Client: The target is the DUF123 domain-containing protein from Anaerolinea thermolimosa.

Target sequence: MVEFTPATGEARSVNLRGASIGFSGSDTVSNFPSTRGTYVLLLDLDADRVLQMGRLGKFYFPRGGYFYVGSARGRGGLHARLMHHLRSPIAPHWHIDWFRQAARVIGIWWGETPDRAECDWVRILLNFKDVQVLHPGAGASDCIRGCPAHLLFSGKMEGQPSWRRLFEEFCAQLPDLDLYCWGDYCP

Starting minibinder: NKLEEMEKEIKELLKKVEELGNPEIAEEAKQYFDWEIDDSDTPEELLARFKTLKEDVEDLIKENQ

Folding the sequences together gives this model.
Amino acid sequence: MVEFTPATGEARSVNLRGASIGFSGSDTVSNFPSTRGTYVLLLDLDADRVLQMGRLGKFYFPRGGYFYVGSARGRGGLHARLMHHLRSPIAPHWHIDWFRQAARVIGIWWGETPDRAECDWVRILLNFKDVQVLHPGAGASDCIRGCPAHLLFSGKMEGQPSWRRLFEEFCAQLPDLDLYCWGDYCP
Amino acid sequence: NKLEEMEKEIKELLKKVEELGNPEIAEEAKQYFDWEIDDSDTPEELLARFKTLKEDVEDLIKENQ
Repeated sequence: MVEFTPATGEARSVNLRGASIGFSGSDTVSNFPSTRGTYVLLLDLDADRVLQMGRLGKFYFPRGGYFYVGSARGRGGLHARLMHHLRSPIAPHWHIDWFRQAARVIGIWWGETPDRAECDWVRILLNFKDVQVLHPGAGASDCIRGCPAHLLFSGKMEGQPSWRRLFEEFCAQLPDLDLYCWGDYCP
Repeated sequence: NKLEEMEKEIKELLKKVEELGNPEIAEEAKQYFDWEIDDSDTPEELLARFKTLKEDVEDLIKENQ
């Protein structure tokens, strides 16, 4: 029997009040709702790399942590989109699919919202210390609001305790949304 | 209209992907089509995303022939 602690669970999302979300009792197990929402992927790139980003070309990416901001508004909502991001892409389509071939998803922040919130969330993340755009336009090919990019360099390495505090700081900037954290770096 | 024509073209291309004989690739490509549909987008926004998807599926077919 494998014992699981709430702070390290891959099967559940938690919020700052300690509520957790996991889905059971169906033919499918789901970590995420099928409703629409916006999300942040936390990714780790374990070495400096030059990566092909679809039709954008080749770009240099330093080792370290990254944020990717997206929305799940198509069929299957957050569940379908986030489960795709947790699998290795075999036919890359979005810019993040190319990046995820080299970088590992280590966490997800998400919230249910009818709004198209990606650019607002990018703006919040860019106010965090050391967070920057390395490649303008990366991850933002369909952005109608002129965001500089949806793939951001965090300036942090996997395993640093600051990852856990970032979710708290992020939630403080969005007090009207119920936000959830999935993965090993949740509070 | 142009959006309906594009949807038909993508569906035809996805059938060609199925005929290539790799079911994992075919399933992932079909899922991208389902995931690009967002009823809150204007037709112009959706058409732009479908144009990109069409090009990616065309490339996928070329790479796997």

Consultant: All structures and binding changes here are computed predictions, not measurements.

Client: What does Y32H do in the binder's second helix?

Consultant: It is predicted to weaken binding. Y32 lies against target H84, A91, H93, W94 and D97, hydrogen-bonding to H84, D97 and the A91 backbone. The shorter histidine may not span those partners, though the variant has no reliable pose to inspect.

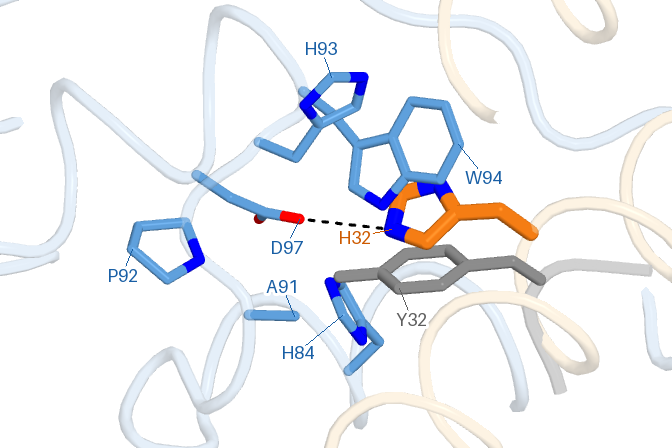
Y32H near target H84, W94 and D97, with the old side chain gray, the new one orange and target residues blue. In every panel, a dashed line is a polar contact in that particular model; the text goes by what most predictions agree on, which may be fewer bonds.

Client: And S40P, in the loop after that helix?

Consultant: Predicted binding is improved, making this the baseline. Serine's hydrogen bond to target R73 goes, and proline only grazes target R116, but binder W35 gains contacts with target G74 and R81. Proline may stiffen the loop favorably, although Y32 and E36 each lose a hydrogen bond to the target.

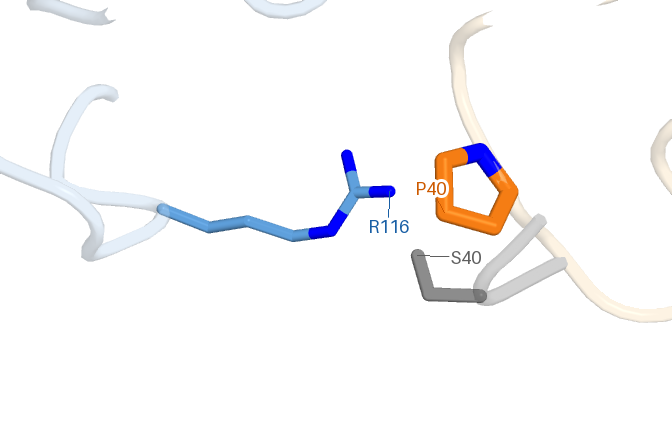
S40P beside target R116, with the old binder overlaid on the new pose.

Client: How does Y32Q fare?

Consultant: It is a poorer predicted binder. Glutamine still touches target W94 and hydrogen-bonds to H95, but loses tyrosine's contacts with H84, A91, H93 and D97. The binder also shifts, suggesting that tyrosine helps position it.

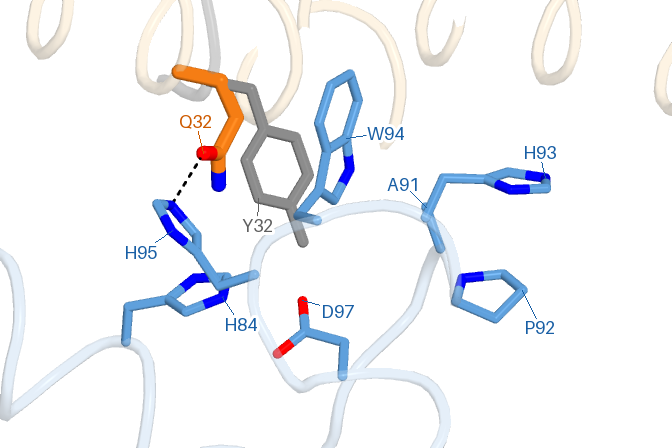
Y32Q among target H84, W94, H95 and D97.

Client: What about E28I+Q31N, in the second helix?

Consultant: Predicted affinity is higher, and both replacements join the baseline. E28 hydrogen-bonds to the backbone of target I90 and A91, whereas I28 rests against target R87 and I90. N31, like Q31, makes little contact. Binder E24 also gains contact with I90, and binder E27 a salt bridge to R87. Nonpolar packing plausibly suits I90, but neither replacement can be credited alone.

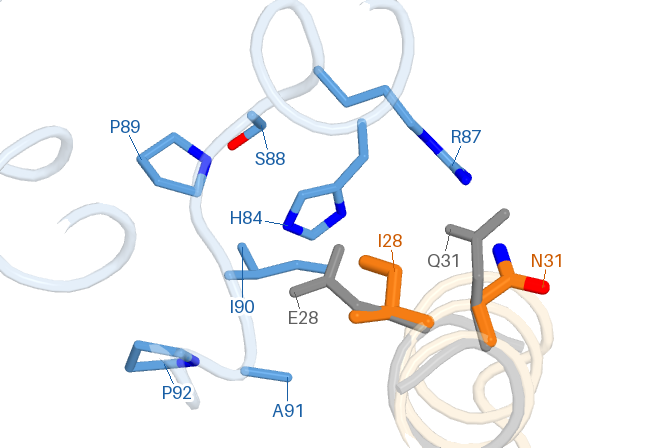
E28I+Q31N near target R87, I90 and A91.

Client: What happens with I28K?

Consultant: It is predicted to bind far worse, and cannot be placed with confidence. A likely reason is that lysine swaps isoleucine's compact packing against target I90 and R87 for a positive charge near that arginine.

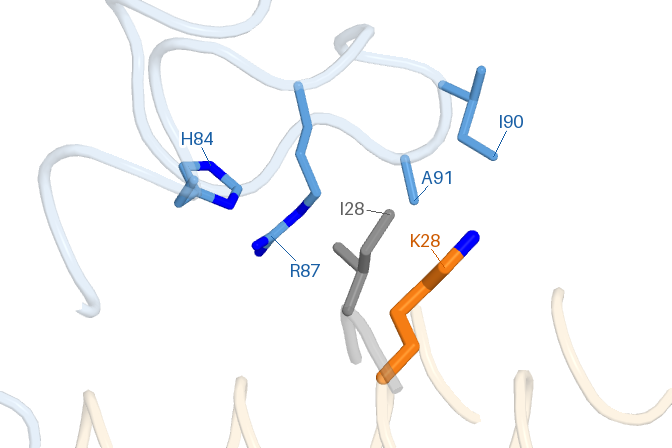
I28K near target R87 and I90.

Client: And Y32W?

Consultant: Predicted binding is greatly reduced. Tryptophan touches target A91, H93 and W94, but lacks tyrosine's hydrogen bonds to D97 and the A91 backbone, and its contacts with H84 and P92. An aromatic ring alone seems insufficient here.

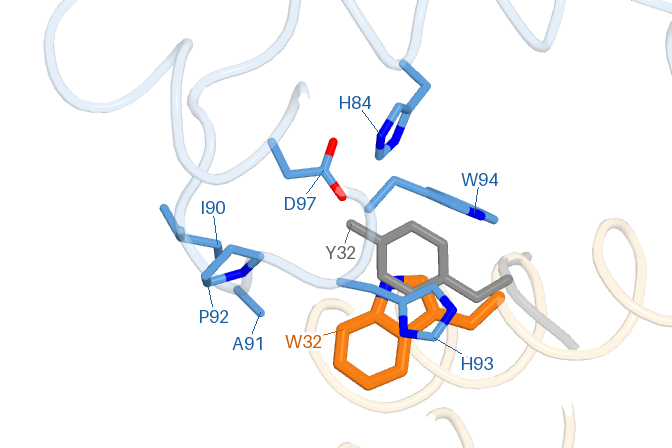
Y32W among target A91, H93, W94 and D97.

Client: What does L53Q+E55K do in the third helix?

Consultant: Predicted affinity is much lower, with no dependable pose. In the baseline, L53 leans on target H93 and binder E55 forms a salt bridge with target R55. Making the first polar or reversing the second's charge could each be costly.

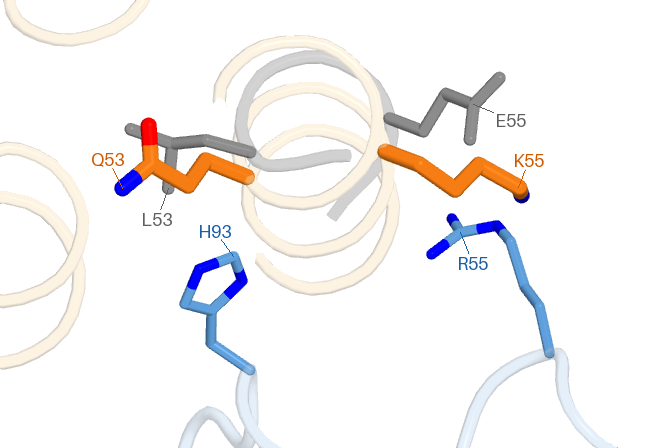
L53Q+E55K overlaid on the earlier pose, beside target R55 and H93.

Client: How about D56N, in the same helix?

Consultant: It is predicted to strengthen binding and becomes the baseline. Aspartate's salt bridge to target R55 is lost, but asparagine keeps a hydrogen bond to target H93 and adds one to its backbone. The amide can donate hydrogen bonds as well as accept them, which may explain the gain.

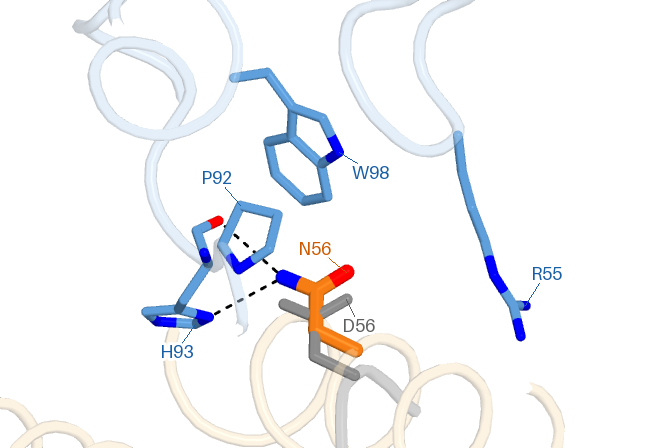
D56N near target R55 and H93.

Client: And I28E+N31Q?

Consultant: This return to the starting residues is predicted to bind worse. E28 regains its hydrogen bonds to the backbone of target I90 and A91, while Q31 only brushes the target. Binder E24 loses I90, and binder D39 loses a salt bridge to target R36. The hydrogen bonds may not repay the cost of partly burying a charge.

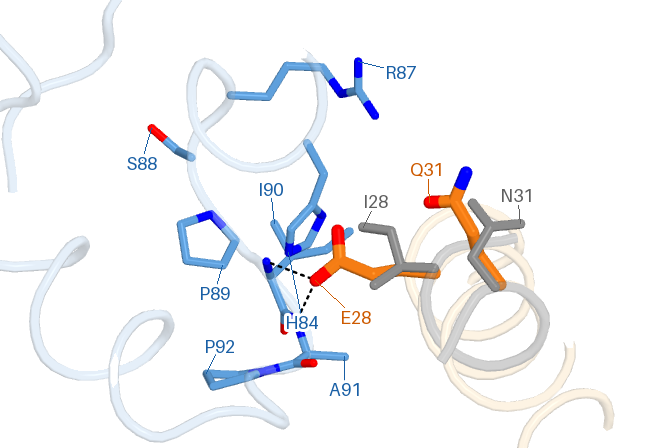
I28E+N31Q near target R87, I90 and A91.

Client: What about D34K+E55K?

Consultant: The variant is a far poorer predicted binder, and its placement is uncertain. In the baseline, D34 in the second helix skims target R75, and E55 lies against target R55. Both lysines would bring positive charge toward arginines, so repulsion is plausible.

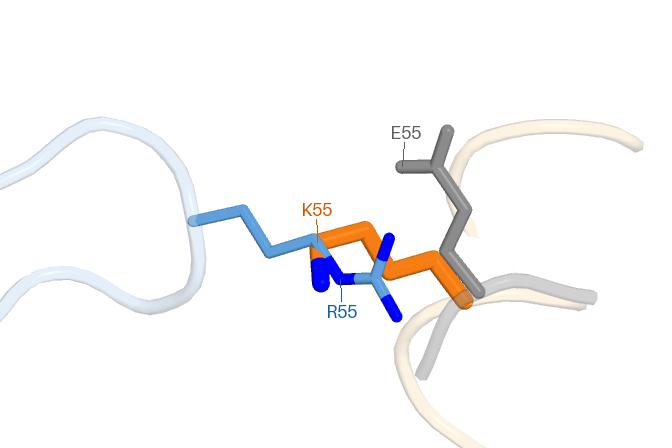
E55K from D34K+E55K, overlaid on the earlier pose beside target R55.

Client: And D34K alone?

Consultant: Predicted binding is reduced, though less severely. K34 has no lasting target contact, and the bridge from binder D39 to target R36 disappears. The comparison suggests that E55K adds a penalty of its own to the pair.

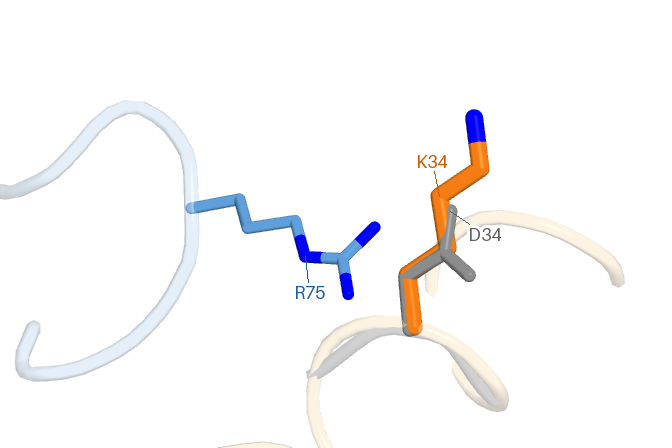
D34K beside target R75.

Client: What does E24D do in the second helix?

Consultant: Predicted binding is essentially unchanged, so the baseline keeps E24. The shorter acid trades contact with target I90 for a salt bridge to target R87, apparently an even exchange.

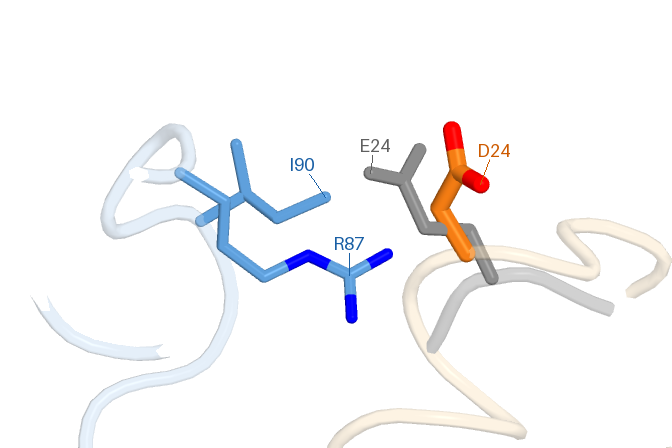
E24D near target R87 and I90.

Client: How does L53W fare?

Consultant: It is predicted to weaken binding sharply. Leucine sits against target H93, where tryptophan may be too bulky, but without a trustworthy pose that remains an inference.

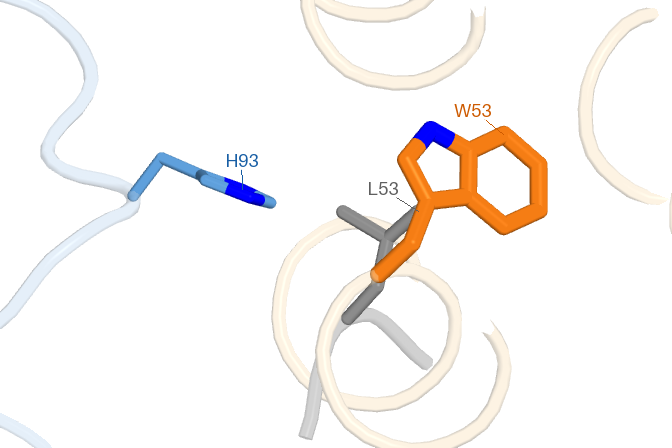
L53W beside target H93.

Client: And Y32G+D41T?

Consultant: Predicted affinity is far lower, and no reliable complex emerges. Glycine removes the ring nestled among target H84 and A91 through W94, along with the hydrogen bond to D97. Threonine removes the loop charge that pairs with target R116 and R145. Their separate costs are unknown.

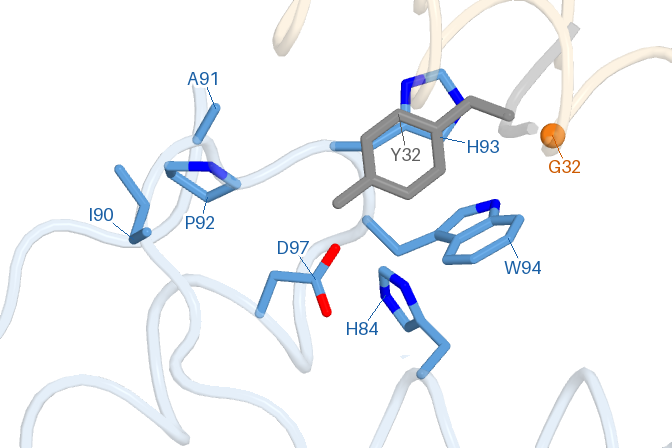
Y32G from Y32G+D41T, among target H84, H93, W94 and D97.

Client: What about P40S+E55K?

Consultant: It is predicted to bind much worse. Serine recovers its hydrogen bond to target R73, but binder W35 loses target G74 and R81. K55 still touches target R55, now with a like charge. A looser loop and repulsion could both contribute.

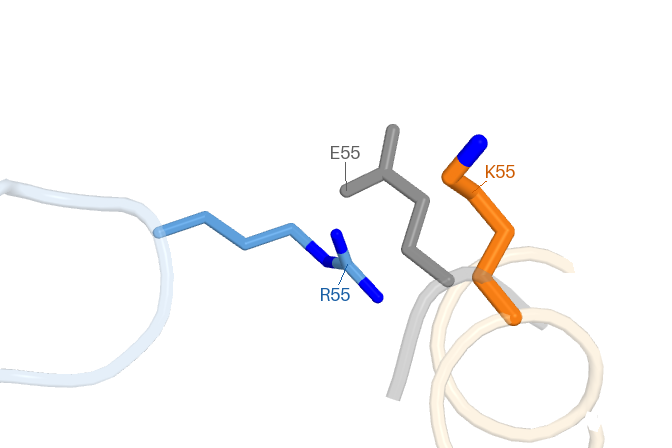
E55K from P40S+E55K, beside target R55.

Client: And I25V, in the second helix?

Consultant: Predicted affinity is about the same, and I25 stays. Isoleucine rests on target I90, while the smaller valine only grazes I90 and A91, so close packing here seems dispensable.

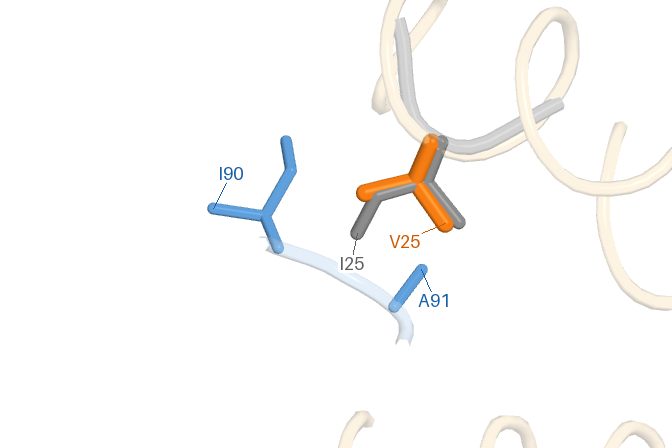
I25V near target I90 and A91.

Client: What does R49I+L60F do in the third helix?

Consultant: Predicted binding is strongly reduced, with no well-defined pose. R49 forms a salt bridge with target D142, despite lying near target R116, and L60 touches target A91. Losing the bridge or crowding A91 with phenylalanine might be responsible, but the pair doesn't separate them.

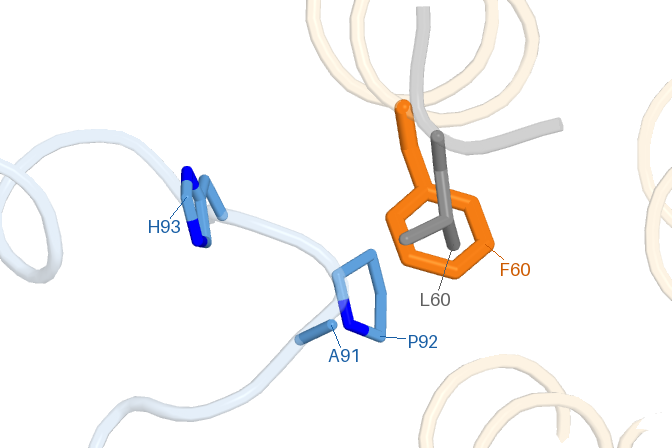
L60F from R49I+L60F, near target A91, P92 and H93.

Client: Which design is best overall?

Consultant: The one carrying E28I+Q31N+S40P+D56N, which is predicted to bind far better than the start, with a confidently modelled interface.

Final sequence: NKLEEMEKEIKELLKKVEELGNPEIAEIAKNYFDWEIDDPDTPEELLARFKTLKENVEDLIKENQ

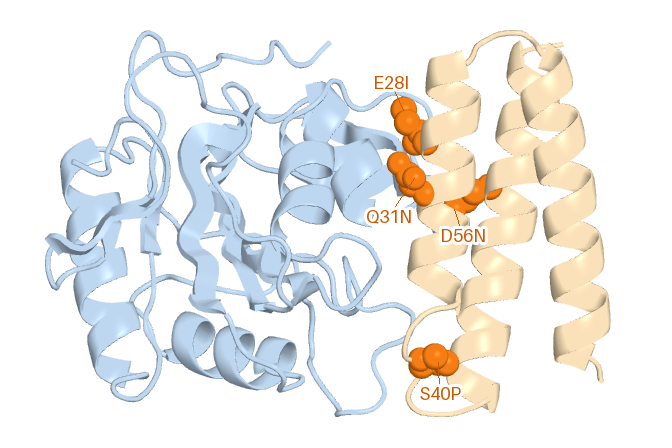
The whole complex, with the target pale blue, the binder pale orange and the side chains from E28I+Q31N+S40P+D56N as orange spheres.

Client: What does this target want from a binder?

Consultant: The predictions favor tyrosine at binder position 32, combining ring packing with hydrogen bonds to target D97 and the A91 backbone. Histidine, glutamine and tryptophan all fall short. Nearby, binder W35 makes broad contact around target A80, R81 and W94, though no variant tests it.

They also favor nonpolar I28 against target I90, together with N31, as well as proline at loop position 40 and a neutral amide at 56 facing target H93. The binder's acidic D39, D41 and D59 pair with target arginines in the model, although their individual worth is untested. Positions 24 and 25 tolerate conservative shortening.

The predictions argue against lysine at 28, 34 or 55, all near target arginines, and against tryptophan in place of L53. L53Q and the replacements of R49 and L60 also look risky, though that evidence comes only from paired changes.